# Fitting a nanobody to a helical face of PptA

The surface covered here is a pair of helical stretches on PptA, a phenylpyruvate tautomerase of the 4-oxalocrotonate tautomerase family from Pseudomonadota. It mixes acidic and basic side chains with leucines and alanines. The binder is a 117-residue nanobody.

Target sequence: MPFITLQYTAAVDAAKAARLASEIADLACTVLRKDPRRTSVLLRPVDASHWFIAGQCLADTGRNAFRLEVTVTDESNTRADKQRFQREAFALLSGLFENLHPHSNVHVIDCRASAYGYGGISQEEHGYRATAPSAPDRT

Starting nanobody: QVQLVESGGGLVQAGDSLRLSCAASGRTDDFLRMGWFRQAPGKERERVASIRLSVGSTDYADSVKGRFTISRDNAKRTLYLQMNTLKPEDTAVYYCAAKAFLGEYYWGQGTQVTVSS

Backbone model:
């Protein structure tokens, strides 16, 4: 399950928020080969006066920025997958946000399957449950 | 209601070119990607080419790379596949497809491409 967080300074209305979430989730699922029904996207607007790059806040430059984080299970994606995601995610968000600072960034975060999860169950255990057929030992 | 209608198929000789078109109508604002798939007799349907509508990035199957080009005319809501240097192995029914975020692909009815040697 990828968990995705996008932080951004650009103004985003509800329609654009839905579009951003859909585009990011689809890209992650296509490039990183993840299940869209298990993909979570959290959109977090941030104040440009609270984001500093090289000592200058973004509000003073008039530039926007973003930080995209995608958490994936370690060893489930190759270096090539991650390199492709770097290029395509930056290109996607550059097309959807205006006047981006070049230090806008993309992180693919490898996490051990035993160290994260959802619903109180580790990703490792979700994996066991998903590969266990409803093969009844009593039916 | 979404409709995808392919055209431009036909019978051609090896080495020839064809251009397929796909007219999209209905509620298309939700589409994230469009593409072309093909199915030869006795084979599984395979992806040929795709385009991400937001940024125009493209992806191709290895078997067609360098010979086929996918493109889109945003104003006309039309997807194209330019097929150059056609081979008998390219013989198949070609399908236009579109993908919104959740749910299955939308499919056209297909157009036959036959390449004789």
């Amino acid at each position: 399950m990828p968990f995705i967080t996008l932080q951004y300074t650009a103004a985003v209305d509800a329609a654009k928020a839905a579009r951003l979430a859909s585009e990011i989730a689809d890209l992650a699922c296509t490039v990183l080969r993840k299940d869209p029904r298990r993909t979570s996207v959290l959109l977090r607007p941030v104040d440009a006066s609270h984001w500093f790059i090289a000592g200058q806040c973004l509000a003073d430059t008039g530039r926007n920025a973003f930080r995209l984080e995608v958490t994936v299970t370690d060893e489930s994606n190759t270096r090539a997958d991650k390199q492709r995601f770097q290029r395509e995610a930056f290109a996607l968000l550059s097309g959807l946000f205006e006047n981006l600072h070049p230090h806008s960034n993309v992180h693919v975060i490898d996490c051990r399957a035993s160290a994260y999860g959802y619903g109180g169950i580790s990703q490792e255990e979700h994996g066991y449950r998903a590969t266990a057929p409803s093969a009844p030992d009593r039916t | 209601q979404v409709q995808l209608v392919e055209s431009g198929g036909g019978l051609v000789q090896a080495g020839d070119s064809l251009r397929l078109s796909c007219a999209a109508s209905g509620r298309t604002d939700d589409f994230l990607r469009m593409g072309w798939f093909r199915q030869a007799p006795g084979k599984e349907r395979e992806r040929v080419a795709s385009i991400r509508l937001s940024v125009g990035s493209t992806d191709y199957a290895d078997s067609v790379k360098g010979r086929f080009t996918i493109s889109r005319d945003n104003a006309k809501r039309t997807l194209y596949l330019q097929m150059n240097t056609l081979k008998p192995e390219d013989t198949a029914v070609y399908y236009c497809a579109a993908k919104a975020f959740l749910g299955e692909y939308y499919w056209g009815q297909g157009t036959q491409v036959t390449v004789s040697s």

Numbering is sequential along each chain, with no antibody scheme applied. All structures and effects on binding are computed, and none is measured.

At the start, the binder's CDR1 lies along target Arg19, Ser22, Glu23 and Asp26. CDR2 shares the two acids and reaches Leu27, Arg84 and Leu92, while CDR3 rests near Ser22. Each candidate is made from the best design so far, called the parent sequence.

## R52Y

Binder Arg52, in CDR2, forms salt bridges with target Glu23 and Asp26 and lies against Leu27. After R52Y, the binder shows a large predicted loss in affinity relative to the parent sequence. No reliable pose emerges. A rigid ring may fit poorly where a flexible chain ran.

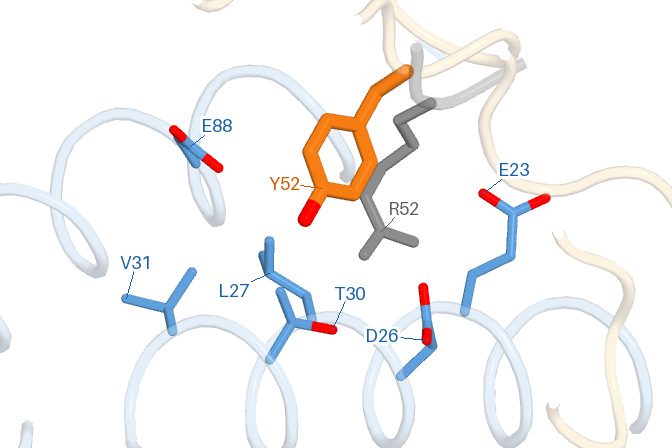
R52Y near target Glu23, Asp26 and Leu27, with the old side chain in gray, the new one in orange and target residues in blue. In every panel, a dashed line is a polar contact in that particular model; the text goes by what most predictions agree on, which may be fewer bonds.

## D30N

Binder Asp30, in CDR1, only grazes target Arg19. Benchmarked against the parent sequence, D30N ranks far higher for predicted binding and is carried forward.

Asn30 makes no lasting contact itself. Elsewhere, binder Arg33 gains packing on target Thr30 and binder Lys99 pairs with Asp26, while Arg52 gives up its salt bridge to Glu23. The effect looks indirect: removing a negative charge may help the loop settle on this partly acidic face.

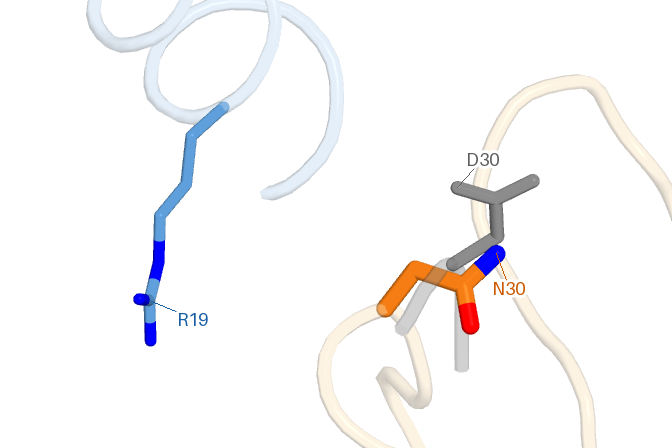
D30N beside target Arg19.

## R33K

Binder Arg33, in CDR1, pairs with target Asp26 and leans on Thr30. With R33K, the modelled binder appears to bind much less tightly. Its placement becomes uncertain even though the charge is kept, suggesting that arginine's reach and broad hydrogen-bonding group matter.

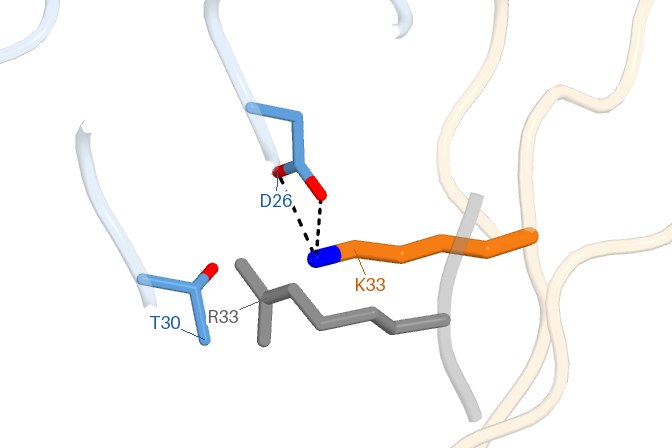
R33K with target Asp26 and Thr30.

## R33V

The same arginine, with its hold on target Asp26 and Thr30, now becomes valine. After R33V, predicted affinity falls far below that of the parent sequence. There is no dependable pose, plausibly because valine supplies neither the length nor the charge to engage the acid.

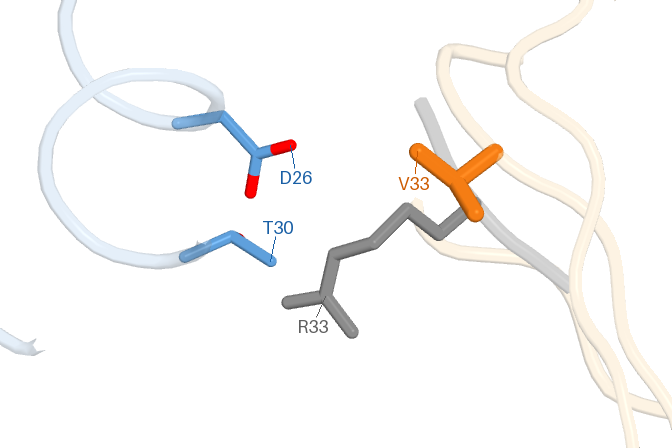
R33V with target Asp26 and Thr30.

## V55R

Binder Val55, in CDR2, sits against target Ala91 and Leu92. Set beside the parent sequence, V55R ranks far lower for predicted binding. The complex is no longer well defined. A long, charged side chain is probably a poor match for this small nonpolar patch.

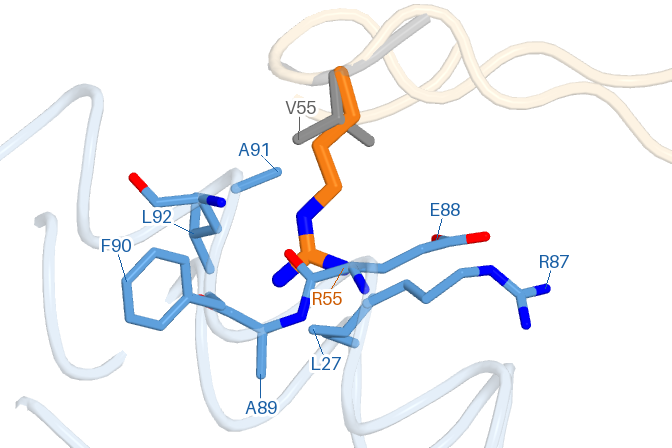
V55R laid onto the parent pose, near target Glu88, Ala91 and Leu92.

## R52L, S54A and F101L

In the current parent, binder Arg52 contacts target Leu27, pairs with Asp26 and hydrogen-bonds to Thr30. Binder Ser54 brushes Glu23 and Leu92, and Phe101, in CDR3, covers Arg19 and Ser22. With all three replaced, the modelled binder appears to bind much less tightly. It finds no convincing pose, and the three effects cannot be separated.

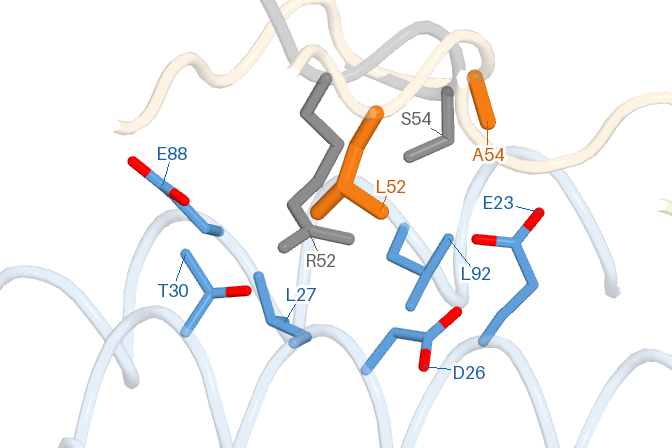
R52L and S54A near target Glu23, Asp26, Leu27 and Leu92.

## R33Y, S54G and D59Y

Binder Arg33 and Asp59 form salt bridges with target Asp26 and Arg84 respectively, while Ser54 is hardly in contact. After these replacements, the binder shows a large computed loss in affinity. The pose is unresolved. Removing both ion pairs is a plausible cause, though no replacement is isolated.

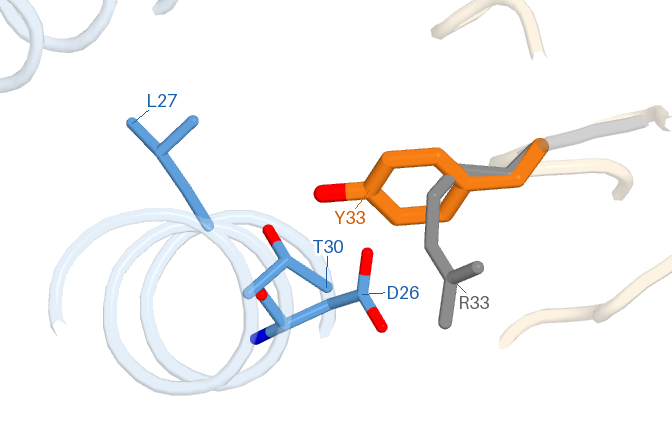
R33Y laid onto the parent pose, near target Asp26, Leu27 and Thr30.

## R52H

Binder Arg52 spans target Asp26, Leu27 and Thr30. Against the parent sequence, R52H ranks lower for predicted binding.

His52 hydrogen-bonds to target Glu23 instead. Binder Arg33 gains a hydrogen bond to Thr30, and binder Val55 and Ser57 meet Glu88, although Val55 leaves Ala91. These gains apparently do not make up for the arginine's lost contacts.

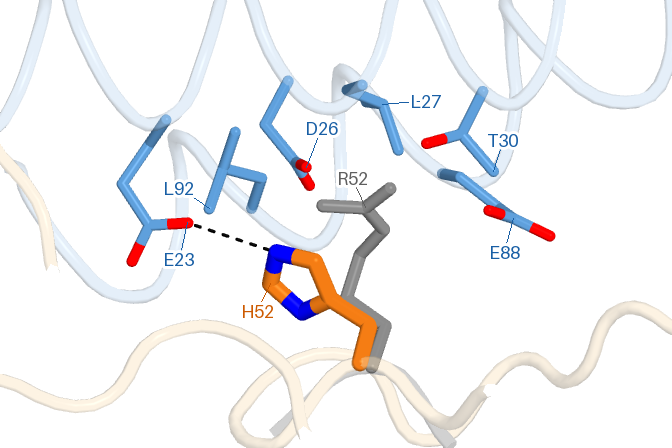
R52H among target Glu23, Asp26, Leu27 and Thr30.

## S54G, T58S and F101V

Binder Ser54 skims target Glu23 and Leu92, Thr58 skims Arg84, and Phe101 rests on Arg19 and Ser22. With these three replacements, the modelled binder appears to bind far more weakly. No trustworthy pose results. Every side chain shrinks, so lost packing or a looser CDR2 could be responsible.

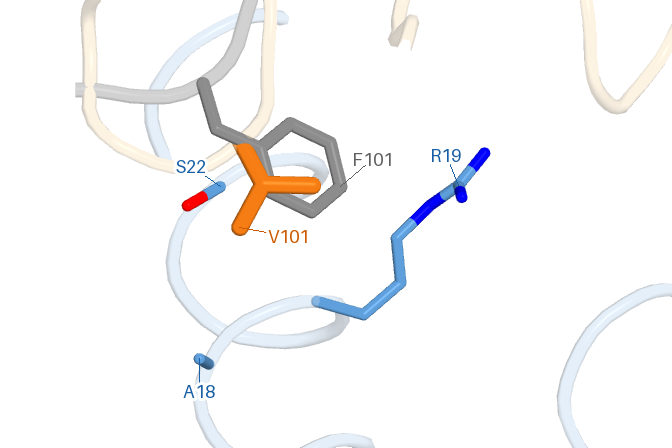
F101V near target Ala18, Arg19 and Ser22.

## R52Q

Glutamine now takes the place of binder Arg52 against target Asp26, Leu27 and Thr30. After R52Q, predicted affinity drops far below that of the parent sequence.

Gln52 hydrogen-bonds to target Glu23. Binder Arg33, Ser54 and Ser57 gain hydrogen bonds to Thr30, Glu23 and Arg84 respectively, but binder Asp59 loses its salt bridge to Arg84. Like histidine, glutamine leaves Leu27, which suggests that extra polar contacts are a poor substitute for covering it.

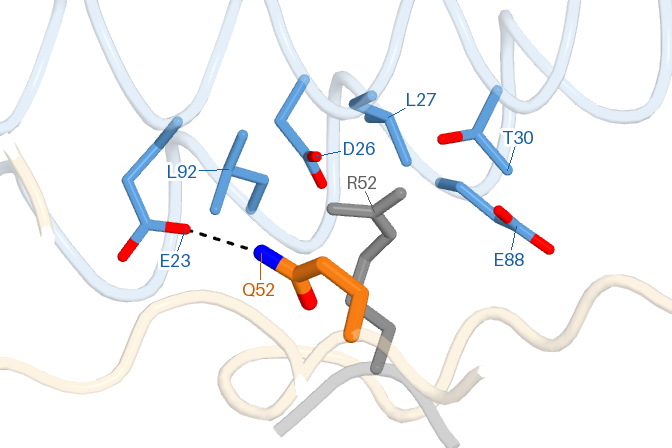
R52Q among target Glu23, Asp26, Leu27 and Thr30.

## L32G, S54I and F101M

Binder Leu32, in CDR1, lies across target Ser22, Glu23 and Asp26. Ser54 is at the fringe of the contact, and Phe101 meets target Arg19 and Ser22. Compared with the parent sequence, this candidate ranks far lower for predicted binding. Its docking is uncertain. Glycine removes a central packing side chain, but the other replacements may contribute.

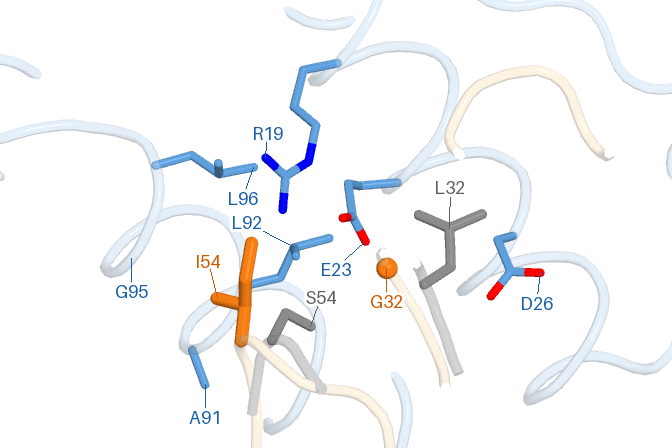
S54I and L32G near target Glu23, Asp26 and Leu92.

## R52K, S54F and V55L

These CDR2 replacements alter binder Arg52 on target Asp26, Leu27 and Thr30, the lightly engaged Ser54, and Val55 on target Ala91 and Leu92. With them, the modelled binder appears to bind much less tightly. No clear pose remains. Crowding in the loop is possible, and lysine cannot be judged separately.

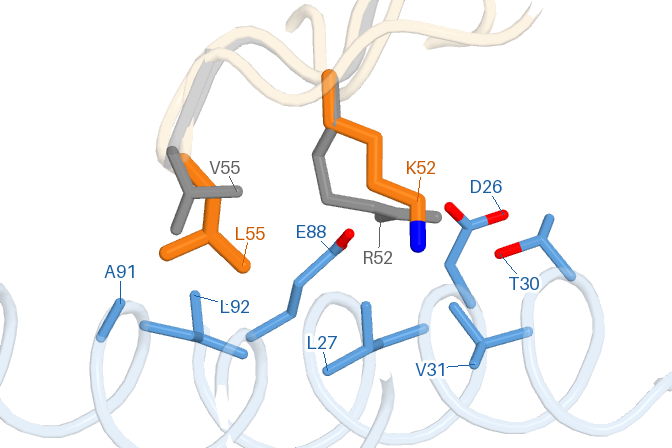
R52K and V55L laid onto the parent pose, near target Asp26, Leu27, Ala91 and Leu92.

## L32F

Binder Leu32 packs against target Ser22, Glu23 and Asp26. After L32F, the binder shows a large predicted loss in affinity.

Phe32 touches the same residues, and binder Leu102 gains a backbone hydrogen bond to Ser22. However, binder Arg33, Arg52 and Val55 lose packing on target Thr30, Asp26 and Ala91 respectively. The larger ring may prop the surfaces apart.

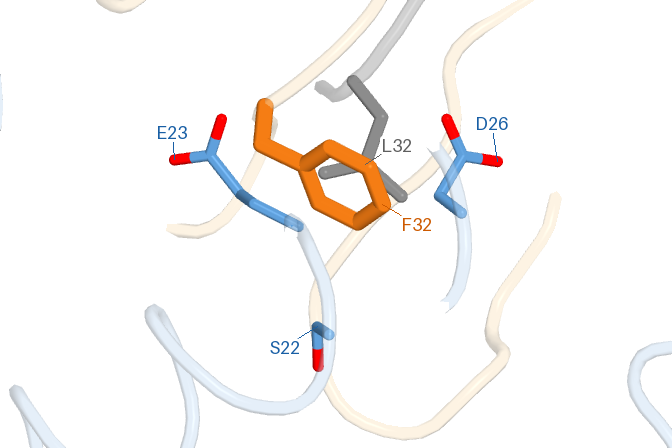
L32F against target Ser22, Glu23 and Asp26.

## T58R

Binder Thr58, in CDR2, scarcely reaches target Arg84. Benchmarked against the parent sequence, T58R ranks about equally for predicted binding and is not kept. Arg58 is just as marginal a contact, so the position probably faces mostly solvent.

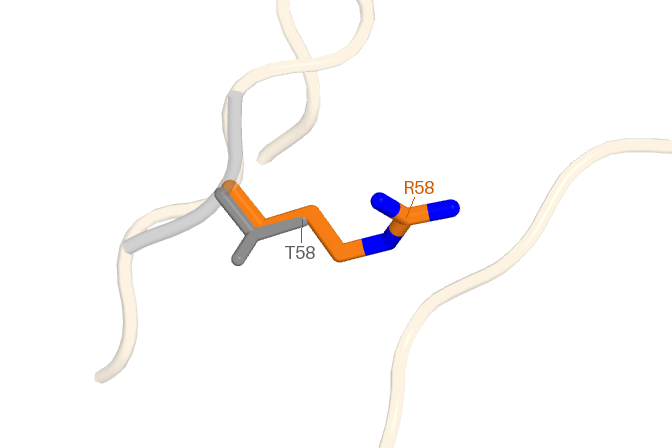
T58R, with no target residue close enough to be drawn.

## V55I

Binder Val55 contacts target Ala91 and Leu92. With V55I, the modelled binder appears to bind more tightly, and this becomes the parent sequence. Ile55 keeps both contacts and adds target Glu88. One extra carbon likely fills the space better while preserving valine's branching and nonpolar character.

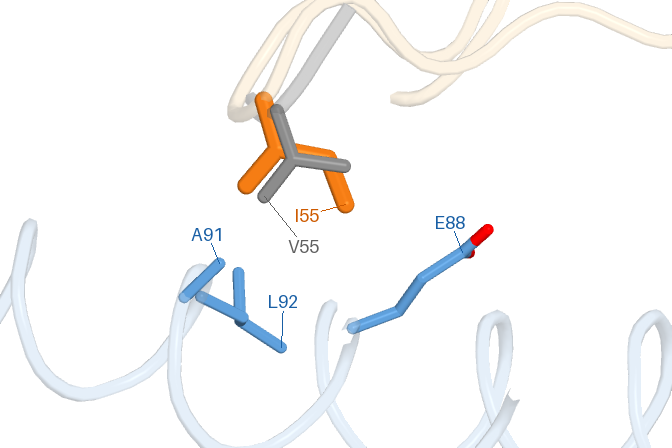
V55I against target Glu88, Ala91 and Leu92.

## L32I, R52M and F101L

Binder Leu32 covers target Ser22, Glu23 and Asp26, Arg52 engages Asp26, Leu27 and Thr30, and Phe101 meets Arg19 and Ser22. After these replacements, the binder shows a predicted gain in affinity, and all three are carried forward.

Ile32 keeps the same partners, Met52 packs against target Glu23, Leu27 and Leu92, and Leu101 retains only Arg19. Binder Arg33 adds packing on Asp26 and a hydrogen bond to Thr30, while Ser57 hydrogen-bonds to Arg84.

Methionine may keep arginine's flexible reach over Leu27 while Arg33 and Lys99 satisfy Asp26. A charge at binder position 52 is evidently dispensable in this setting, but no single replacement can take the credit.

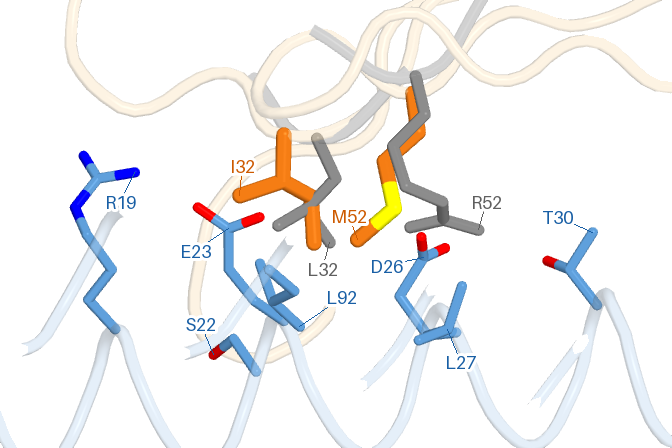
R52M and L32I near target Ser22, Glu23, Asp26, Leu27 and Leu92.

## D59R

Binder Asp59, in CDR2, touches target Thr30 and pairs with Arg84. Against the parent sequence, D59R ranks far lower for predicted binding. The binder has no settled pose, probably because the replacement turns an attraction to Arg84 into repulsion.

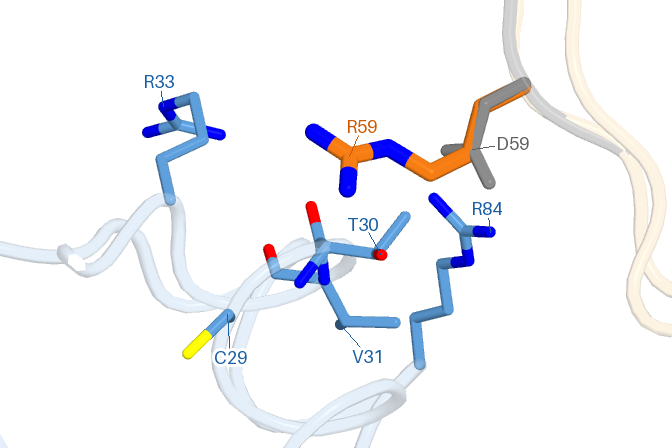
D59R laid onto the parent pose, near target Thr30 and Arg84.

## What this surface asks of a binder

The best design carries D30N, L32I, R52M, V55I and F101L. It has a confidently modelled interface and ranks far above the start for predicted binding.

Final nanobody: QVQLVESGGGLVQAGDSLRLSCAASGRTDNFIRMGWFRQAPGKERERVASIMLSIGSTDYADSVKGRFTISRDNAKRTLYLQMNTLKPEDTAVYYCAAKALLGEYYWGQGTQVTVSS

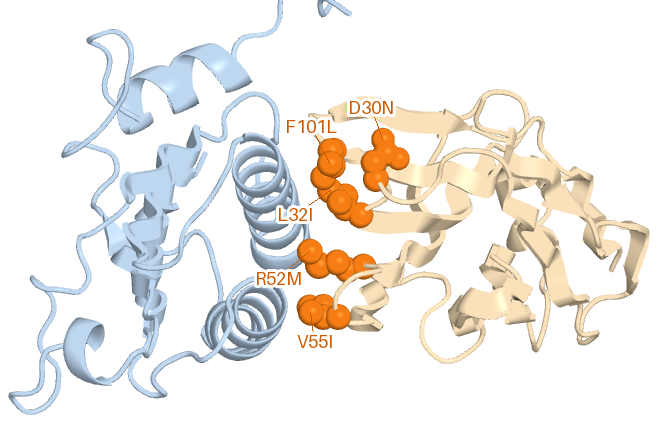
The final complex, with the target in pale blue, the binder in pale orange and the side chains that differ from the start as orange spheres.

The predictions favor charged anchors around aliphatic packing. Target Asp26 pairs with binder Arg33 and Lys99, and target Arg84 with binder Asp59. Keep arginine at 33, where even lysine fares badly, and avoid reversing the charge at 59. At binder position 30, neutral asparagine is preferred to aspartate despite making no steady contact.

Between the anchors, they favor leucine or isoleucine at binder position 32, isoleucine at 55 against target Ala91 and Leu92, and a long, flexible side chain at 52 that covers Leu27. Methionine there and leucine at 101, against target Arg19, are supported only as part of a combination. Binder Ser54 and Ser57 add hydrogen bonds at the rim, while position 58 seems to contribute little. Avoid phenylalanine at 32, tyrosine, histidine or glutamine at 52, and arginine at 55.